The target is a transcriptional repressor from Sphingobacterium, possibly just one domain of it.

Target sequence: MKKNEADPKQKSIGEASQEALTSQVYEKLINHNFIVNKQRKIVIEGLISQEERTTAEQLWLKIYKTKKISITTVYNTLNILCRNGIAYKFYDEINQAFYMIDQTFFL

Starting nanobody, numbered sequentially along the chain: QVQLQESGGGLVQPGGSLRLSCAASGSPISTYIMGWYRQPPGKQREWVATIITSGRTYYADSVKGRFAISRDNAKNTVYLQMNDLKPEDTAVYYCNASREGVDSWGQGTQVTVSS

Backbone model:
């Protein structure tokens, strides 16, 4: 049976985990003197909510449906996350770049 | 550290065209994500267009189909071709260069679209 992910009476386990992960990311960036403005938060939350690898363009297209940020903001935020060990960048066999949250950051 | 200088702004009637230029110095633009932003009177700065290092281009919905960003790596210059201009396009236009999370900005050039 397909479960509805939008249960208005209870916070889902995935939402609570994403909120905790998001808070740890913000703390790490602030401790390294990075500004965590509204646009960067949007990208960080978008990346965490996917829990799977993404290209910058795929992430941007998903975000742009509801938030009109530039793709430049997406690239910059992803690069900052990689520089801080929060995410990592890797390439497939055709040299396309992917990004993913580094699961070891949260351990 | 890249330095940016915009030019080509001016007064134009609705439906007209302008081409903005952003001359860069100090570093090759081919290694940067280049973009155009604008600040309309009394409003916050908003994104207009981006050209990434591969040459792919991206546009805000409000300008898609009317504006075209391009670059000439040999001249170290980025352009914004603006067609079918509307009064809503009135703003100070800023060139942006971004690399590894570090932004550089030009001083801006005024575009005014008025009858």
């Amino acid at each position: 049976m397909k479960k509805n992910e939008a249960d208005p009476k209870q916070k889902s386990i995935g939402e609570a985990s994403q909120e905790a992960l998001t808070s740890q990311v913000y703390e790490k960036l602030i401790n390294h003197n990075f500004i965590v403005n509204k646009q960067r938060k949007i990208v960080i939350e978008g990346l965490i909510s996917q829990e799977e690898r993404t290209t910058a363009e795929q992430l941007w297209l998903k975000i742009y449906k509801t938030k009109k940020i530039s793709i430049t903001t997406v690239y910059n935020t992803l690069n900052i996350l990689c520089r801080n060990g929060i995410a990592y960048k890797f390439y497939d066999e055709i040299n396309q770049a992917f990004y993913m949250i580094d699961q070891t950051f949260f351990l | 550290q890249v330095q940016l200088q915009e030019s080509g702004g001016g007064l134009v009637q609705p439906g007209g065209s302008l081409r903005l230029s952003c001359a860069a110095s100090g570093s090759p633009i081919s290694t940067y994500i280049m973009g155009w932003y604008r600040q309309p009177p009394g409003k916050q700065r908003e994104w207009v267009a981006t050209i990434i290092t591969s040459g792919r281009t991206y546009y805000a919905d409000s300008v898609k189909g009317r504006f075209a960003i391009s670059r000439d790596n040999a001249k170290n210059t980025v352009y914004l071709q603006m067609n079918d201009l509307k009064p809503e396009d009135t703003a100070v236009y800023y060139c942006n260069a971004s690399r590894e999370g570090v932004d550089s900005w030009g001083q801006g050039t005024q575009v005014t679209v008025s009858s």

Every structure and binding outcome here is a computational prediction, and none comes from an assay.

## Variant 1

Is Ile33Ser + Glu100Trp good or bad for binding? Very bad, by prediction: the variant cannot be placed reliably on the target. In the starting nanobody, Ile33 of CDR1 rests against target Thr72 and Tyr75, and the backbone of Glu100 in CDR3 hydrogen-bonds to target Arg83. Serine offers less hydrophobic surface, and tryptophan puts bulk where an acid sat near an arginine, so either could be responsible. The starting nanobody remains the working design.

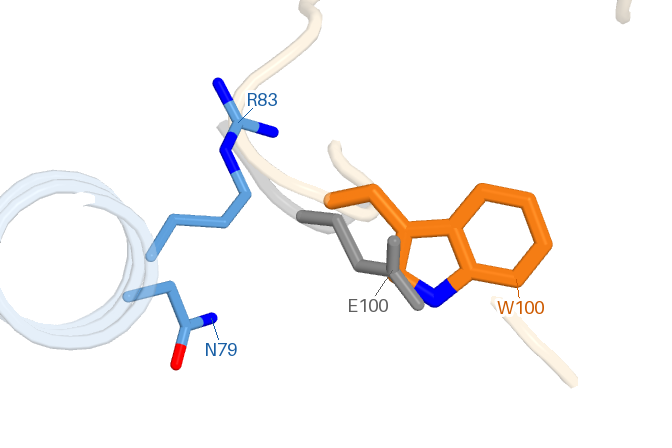
Glu100Trp near target Asn79 and Arg83, overlaid on the starting pose, with the old side chain gray, the new one orange and target residues blue. Here and below, any dashes link polar atoms that lie close in one sampled model; the description keeps to bonds found in a majority of the models.

## Variant 2

Would you rate Thr53Asp + Glu100Asp + Gly101Asn as positive, negative or null for affinity? Positive, the prediction says. Gly101 only grazed the target, whereas Asn101 hydrogen-bonds to the backbone of target Asn33 and Ile35 and to Arg40, and nestles against Phe34 and Ile35. Asp100 forms a salt bridge with target Arg83, touches Phe34, and bonds through its backbone to Arg40 and Asn76. CDR2 position 53 makes no lasting contact before or after.

Elsewhere, binder Ile33 reaches target Asn76, Trp47 meets target Ile71 and Tyr58 gains a hydrogen bond to target Tyr75, while binder Asp61 lets go of target Tyr64 and Lys68. The short polar CDR3 pair probably drives the gain, though no mutation is tested alone. All three enter the working design.

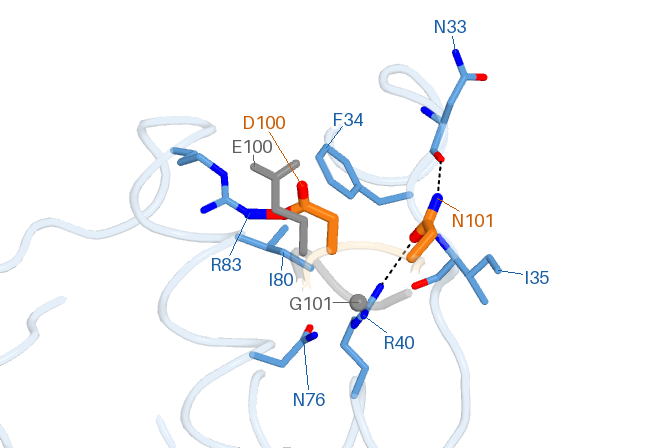
Glu100Asp and Gly101Asn with target Asn33, Phe34, Ile35, Arg40 and Arg83, the old binder overlaid on the new pose.

## Variant 3

After Ile33Lys + Ile52Glu + Tyr58Arg, does the nanobody bind more or less avidly? Much less avidly, the model suggests, and no dependable pose emerges. All three original residues lie against target Tyr75, and Tyr58 of CDR2 also contacts target Glu57 and Ile71. Charges probably suit this largely hydrophobic patch poorly.

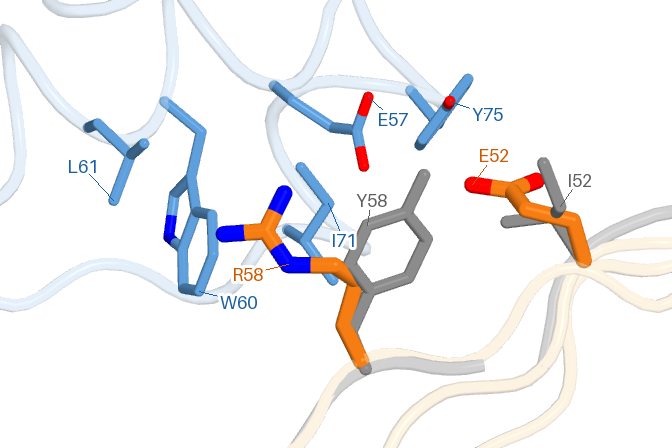
Tyr58Arg and Ile52Glu near target Glu57, Ile71 and Tyr75, overlaid on the working pose.

## Variant 4

Which binds more tightly, Ser98Ala + Arg99Val + Asn101Ala or the working design? The working design, by a wide predicted margin; the variant's placement is uncertain. In CDR3, Ser98 hydrogen-bonds to target Asn76, which Arg99 only brushes. Alanine side chains can supply neither that bond nor those of Asn101, a likely reason for the decline.

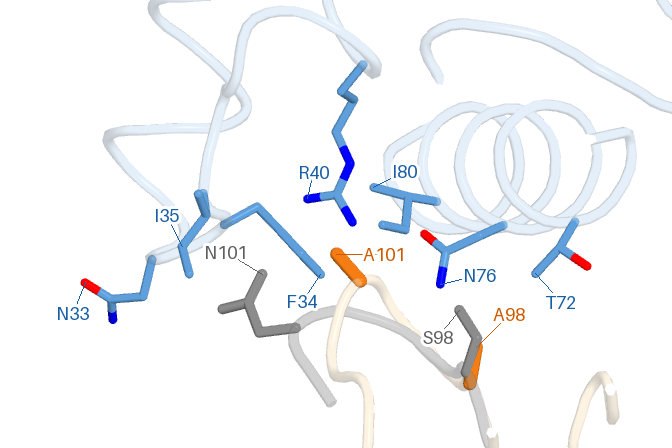
Asn101Ala and Ser98Ala near target Asn33, Ile35, Arg40 and Asn76, overlaid on the working pose.

## Variant 5

Is Asp100Leu + Asn101Gly good or bad for binding? Very bad, as modelled. The pose shifts, and both new residues merely skim the target, without the salt bridge to target Arg83 or the bonds to its Asn33–Ile35 loop. Binder Ile33, Trp47 and Tyr58 also lose their recently gained contacts, suggesting that CDR3 helps seat the whole nanobody.

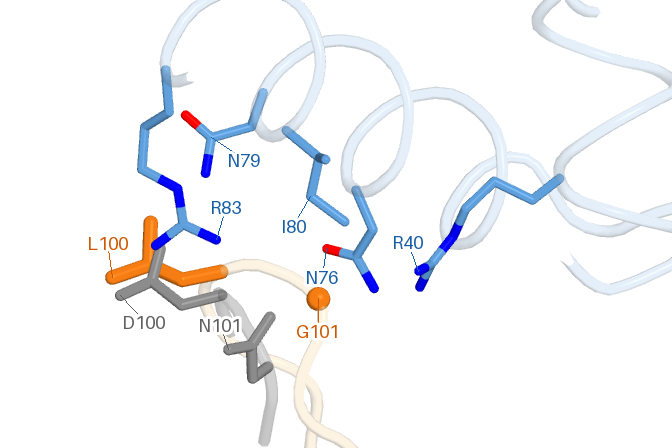
Asp100Leu and Asn101Gly with target Arg40, Asn76 and Arg83, the old binder overlaid on the new pose.

## Variant 6

Is Tyr58Arg + Asn96Ser + Ser98Tyr positive, negative or null for affinity? Strongly negative, most likely, with no trustworthy pose. Asn96 in CDR3 has only a glancing contact with target Thr72. The likelier costs are losing the Tyr58 ring beside target Ile71 and Tyr75, and crowding target Asn76 with a tyrosine at 98.

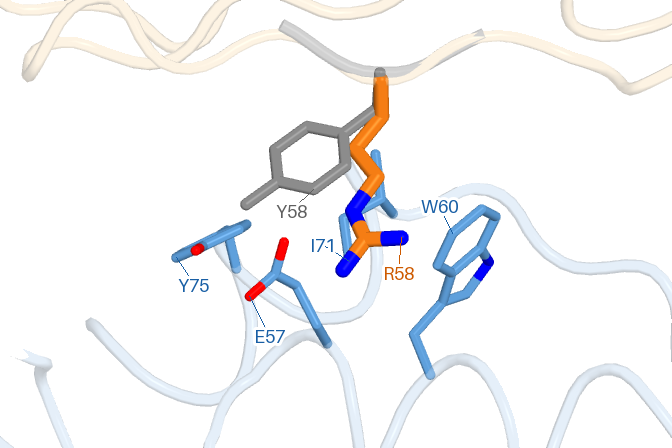
Tyr58Arg near target Glu57, Trp60, Ile71 and Tyr75, overlaid on the working pose.

## Variant 7

Does Thr50Ser + Asn96Asp + Asp100Glu make binding more or less avid? Far less avid, by prediction, and the docking is unresolved. Thr50 in CDR2 touches target Ile71 and Thr72 and hydrogen-bonds to the latter; serine keeps the hydroxyl but lacks the methyl. Glu100 keeps its charge but may be too long, and Asp96 adds a charge near target Thr72. Even conservative changes can add up badly.

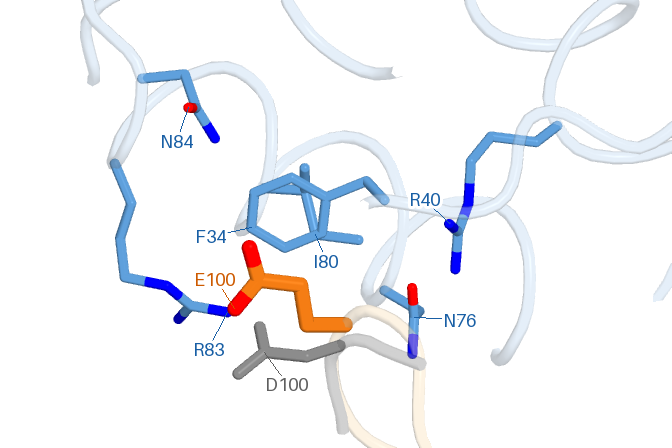
Asp100Glu near target Phe34, Arg40, Asn76 and Arg83, overlaid on the working pose.

## Variant 8

Does Tyr59Arg + Asn101Gly or the working design bind more tightly? The working design is expected to. In CDR2, Arg59 just reaches target Tyr64, where Tyr59 had no stable contact. Gly101 gives up the target loop, binder Ile33 leaves target Asn76, and the unchanged Asp100 loses its backbone bonds to target Arg40 and Asn76. Asn101 thus seems to hold its neighbor in place.

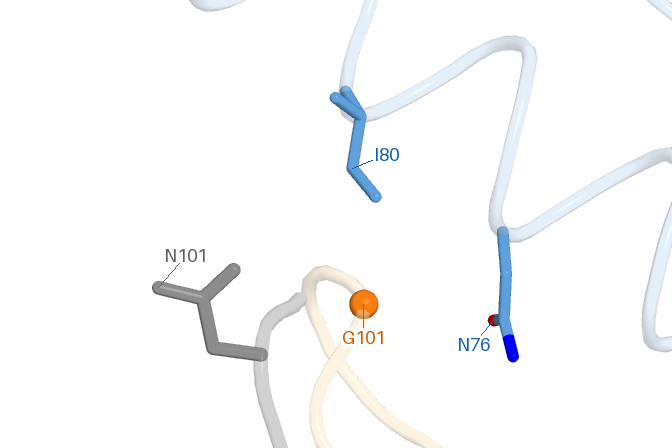
Asn101Gly with target Asn76 and Ile80, the old binder overlaid on the new pose.

## Variant 9

Is Tyr58Trp + Ser98Val good or bad for binding? Bad, the model says. Trp58 keeps target Ile71 and Tyr75 and trades Glu57 for Trp60, but loses the hydrogen bond to Tyr75. Val98 leans on target Thr72 and Asn76 without serine's bond to Asn76. Hydrophobic contact apparently does not repay the missing hydroxyls.

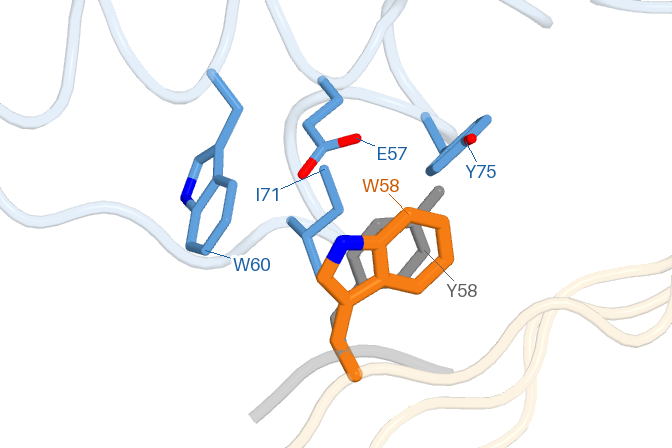
Tyr58Trp with target Glu57, Trp60, Ile71 and Tyr75.

## Variant 10

How does Tyr58Gln + Asp100Leu + Asn101Met rate for affinity? Strongly negative, by prediction, with no settled binding mode. Glutamine removes the ring beside target Tyr75, while leucine and methionine cannot reproduce the polar side-chain links to target Arg83 and the loop backbone. Both regions probably suffer.

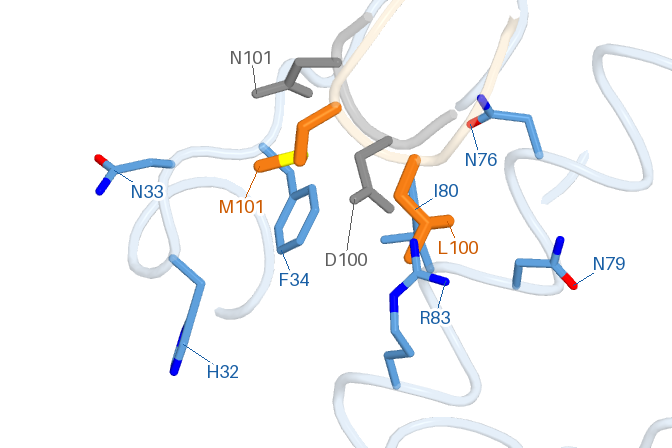
Asp100Leu and Asn101Met near target Asn33, Phe34 and Arg83, overlaid on the working pose.

## Variant 11

After Ile33Ala + Asn101Gly, is binding more or less avid? Much less avid, as computed, and the pose is in doubt. Alanine shrinks the side chain covering target Thr72, Tyr75 and Asn76, which plausibly compounds the loss of Asn101's hold on the target loop.

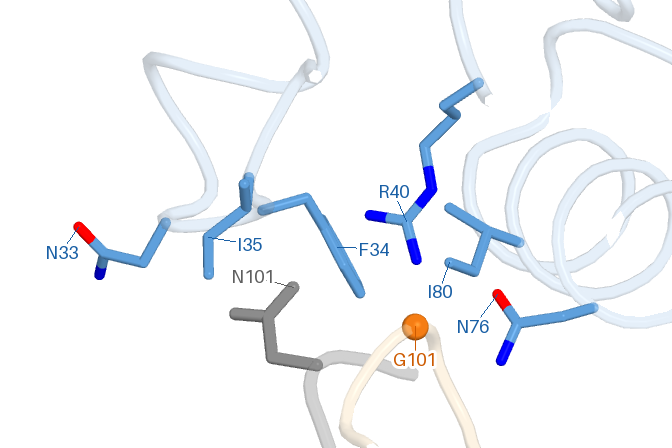
Asn101Gly near target Asn33, Phe34, Ile35 and Arg40, overlaid on the working pose.

## Variant 12

Which binds more tightly, Ile52Val + Arg56Val or the working design? The variant, by a wide predicted margin. In CDR2, Val52 keeps isoleucine's contact with target Tyr75, while Val56 gives up a salt bridge to target Glu57 and makes no lasting contact. Framework Tyr37 and Trp47 also release target Ser70. The contacts do not explain the gain, though the salt bridge is evidently dispensable in this combination. Both valines join the working design.

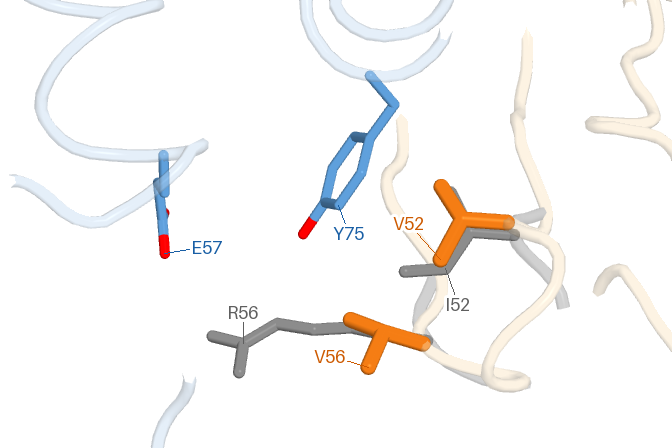
Ile52Val and Arg56Val with target Glu57 and Tyr75.

## Variant 13

Is Val52Arg + Asn101Phe good or bad for binding? Very bad, according to the model, which cannot dock it convincingly. Arginine brings length and charge to the small contact with target Tyr75. Phenylalanine might seem to suit target Phe34 and Ile35, but its ring cannot replace asparagine's hydrogen bonds.

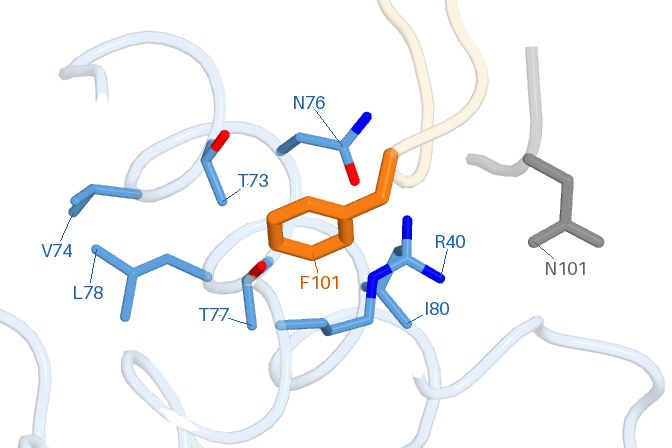
Asn101Phe near target Arg40, Asn76 and Ile80, overlaid on the working pose.

## Variant 14

Would you call Val52Trp + Tyr58Val positive, negative or null for affinity? Strongly negative, most likely, with no reliable pose. Both positions face target Tyr75, yet large and small seem not to be interchangeable. Tryptophan may crowd that ring, while valine lacks tyrosine's reach and hydroxyl.

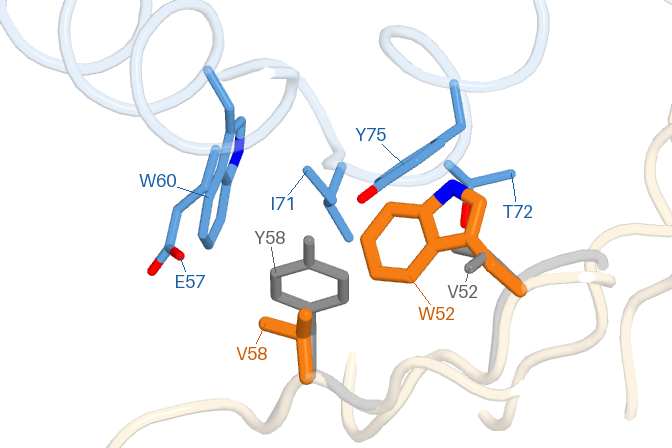
Tyr58Val and Val52Trp near target Glu57, Ile71 and Tyr75, overlaid on the working pose.

## Variant 15

With Ile33Tyr + Tyr58Lys + Asn101Gly, does the nanobody bind more or less avidly? Far less avidly, by prediction, and its position is unclear. Tyr33 may be too large against target Thr72 and Tyr75. Lys58 could pair with target Glu57 but lacks a ring, and Gly101 has no side chain for the loop. The effects cannot be separated.

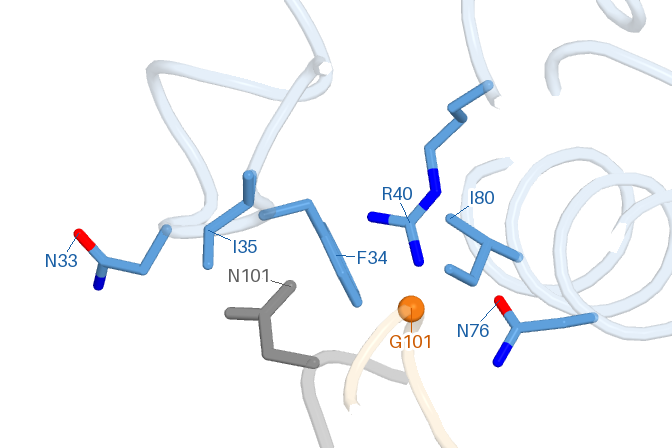
Asn101Gly beside target Asn33, Ile35 and Arg40, overlaid on the working pose.

## Variant 16

Is Thr50Ser + Asp100Gln or the working design the tighter binder? The working design is predicted to be much tighter, and the variant finds no secure pose. Serine again drops the methyl near target Ile71, and glutamine lacks the charge for target Arg83. As in variant 7, a longer residue at 100 accompanies Ser50, so either may be at fault.

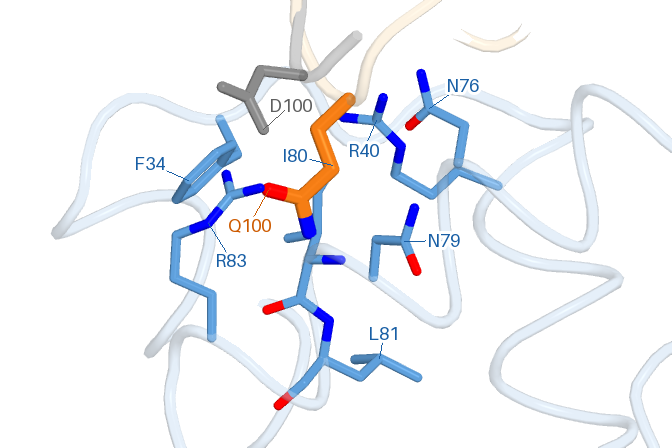
Asp100Gln near target Phe34, Arg40 and Arg83, overlaid on the working pose.

## Variant 17

Is Val52Leu + Asn101Gly good or bad for binding? Very bad, as modelled. Leu52 still meets target Tyr75, but Gly101 loses the loop. Binder Tyr37 and Trp47 return to target Ser70, and Trp47 to Tyr64, while the Ile33, Trp47 and Tyr58 contacts gained in variant 2 vanish. This drift toward the starting arrangement again suggests that Asn101 anchors the pose.

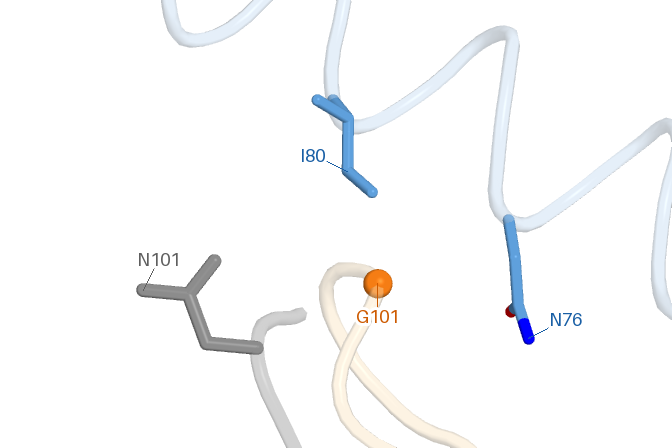
Asn101Gly near target Asn76 and Ile80, the old binder overlaid on the new pose.

## Variant 18

Does Ile33Asn + Ser98Pro + Asp100Tyr rate as positive, negative or null for affinity? Strongly negative, the prediction says, with no credible docking. All three original residues contact target Asn76. Asparagine is less hydrophobic than isoleucine, proline lacks the hydroxyl and may distort CDR3, and tyrosine cannot form the salt bridge to target Arg83.

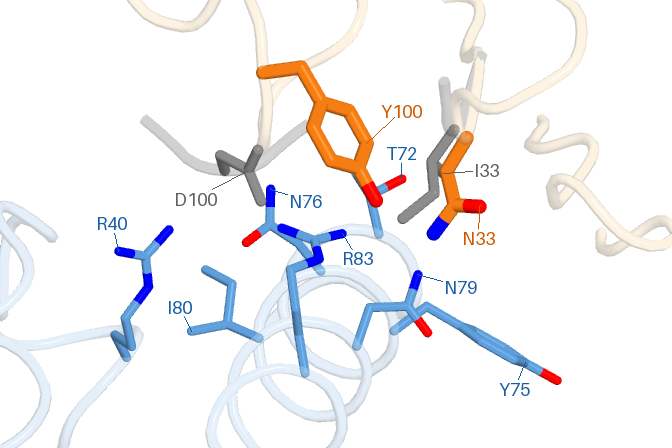
Ile33Asn and Asp100Tyr near target Tyr75, Asn76 and Arg83, overlaid on the working pose.

## Variant 19

After Val52Ser + Asn101Gly, is binding more or less avid? Much less avid, the model suggests, and the pose is undetermined. Beyond the missing loop bonds, serine offers target Tyr75 little hydrophobic surface. That may be why this variant cannot be placed when its Leu52 counterpart can.

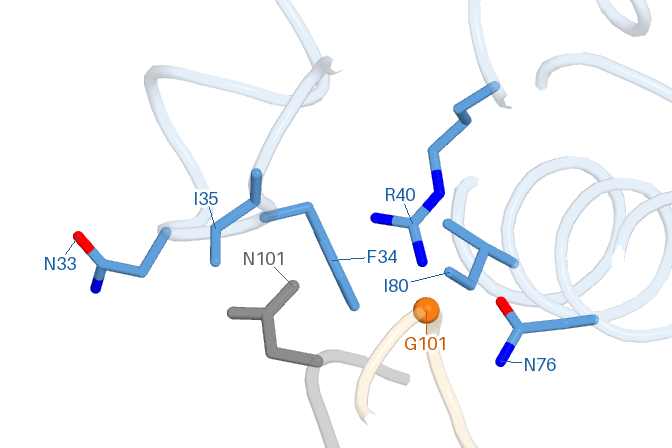
Asn101Gly near target Asn33, Phe34, Ile35 and Arg40, overlaid on the working pose.

## What the target wants

The best design is variant 12, carrying Ile52Val + Thr53Asp + Arg56Val + Glu100Asp + Gly101Asn. It is predicted to bind far better than the start, with a confidently modelled interface.

Final sequence: QVQLQESGGGLVQPGGSLRLSCAASGSPISTYIMGWYRQPPGKQREWVATIVDSGVTYYADSVKGRFAISRDNAKNTVYLQMNDLKPEDTAVYYCNASRDNVDSWGQGTQVTVSS

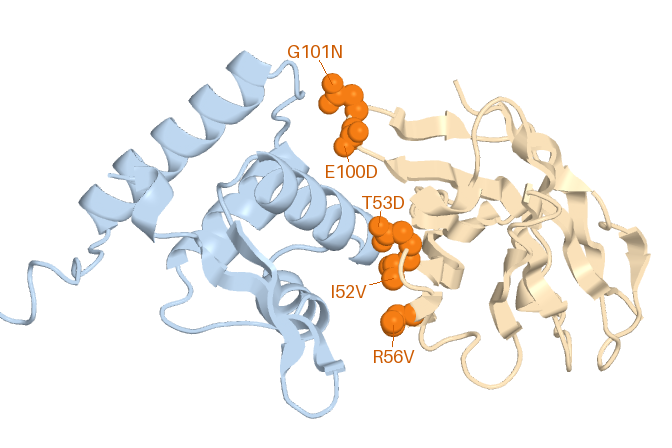
The final complex, with the target pale blue, the binder pale orange and side chains that differ from the start as orange spheres.

The predictions favor short polar residues in CDR3: asparagine at 101 for the target's Asn33–Ile35 loop and Arg40, aspartate at 100 for target Arg83, and serine at 98 for target Asn76.

Against the target's helical surface, they favor compact hydrophobic residues, with binder Ile33 and Val52 on target Tyr75, and Thr50 touching target Ile71 and bonding to Thr72. Binder Tyr58 supplies both a ring and a hydrogen bond to target Tyr75, and framework Trp47 covers target Trp60 and Ile71. In the final model, binder Asp53 also hydrogen-bonds to target Asn79, while position 56 needs no salt bridge.

They disfavor charges or added bulk at binder positions 33 and 52, a smaller or polar residue at 33, replacing Tyr58 or Ser98, longer or uncharged residues at 100, and glycine or hydrophobic residues at 101. Since every variant combines mutations, each preference is an inference from several changes made together.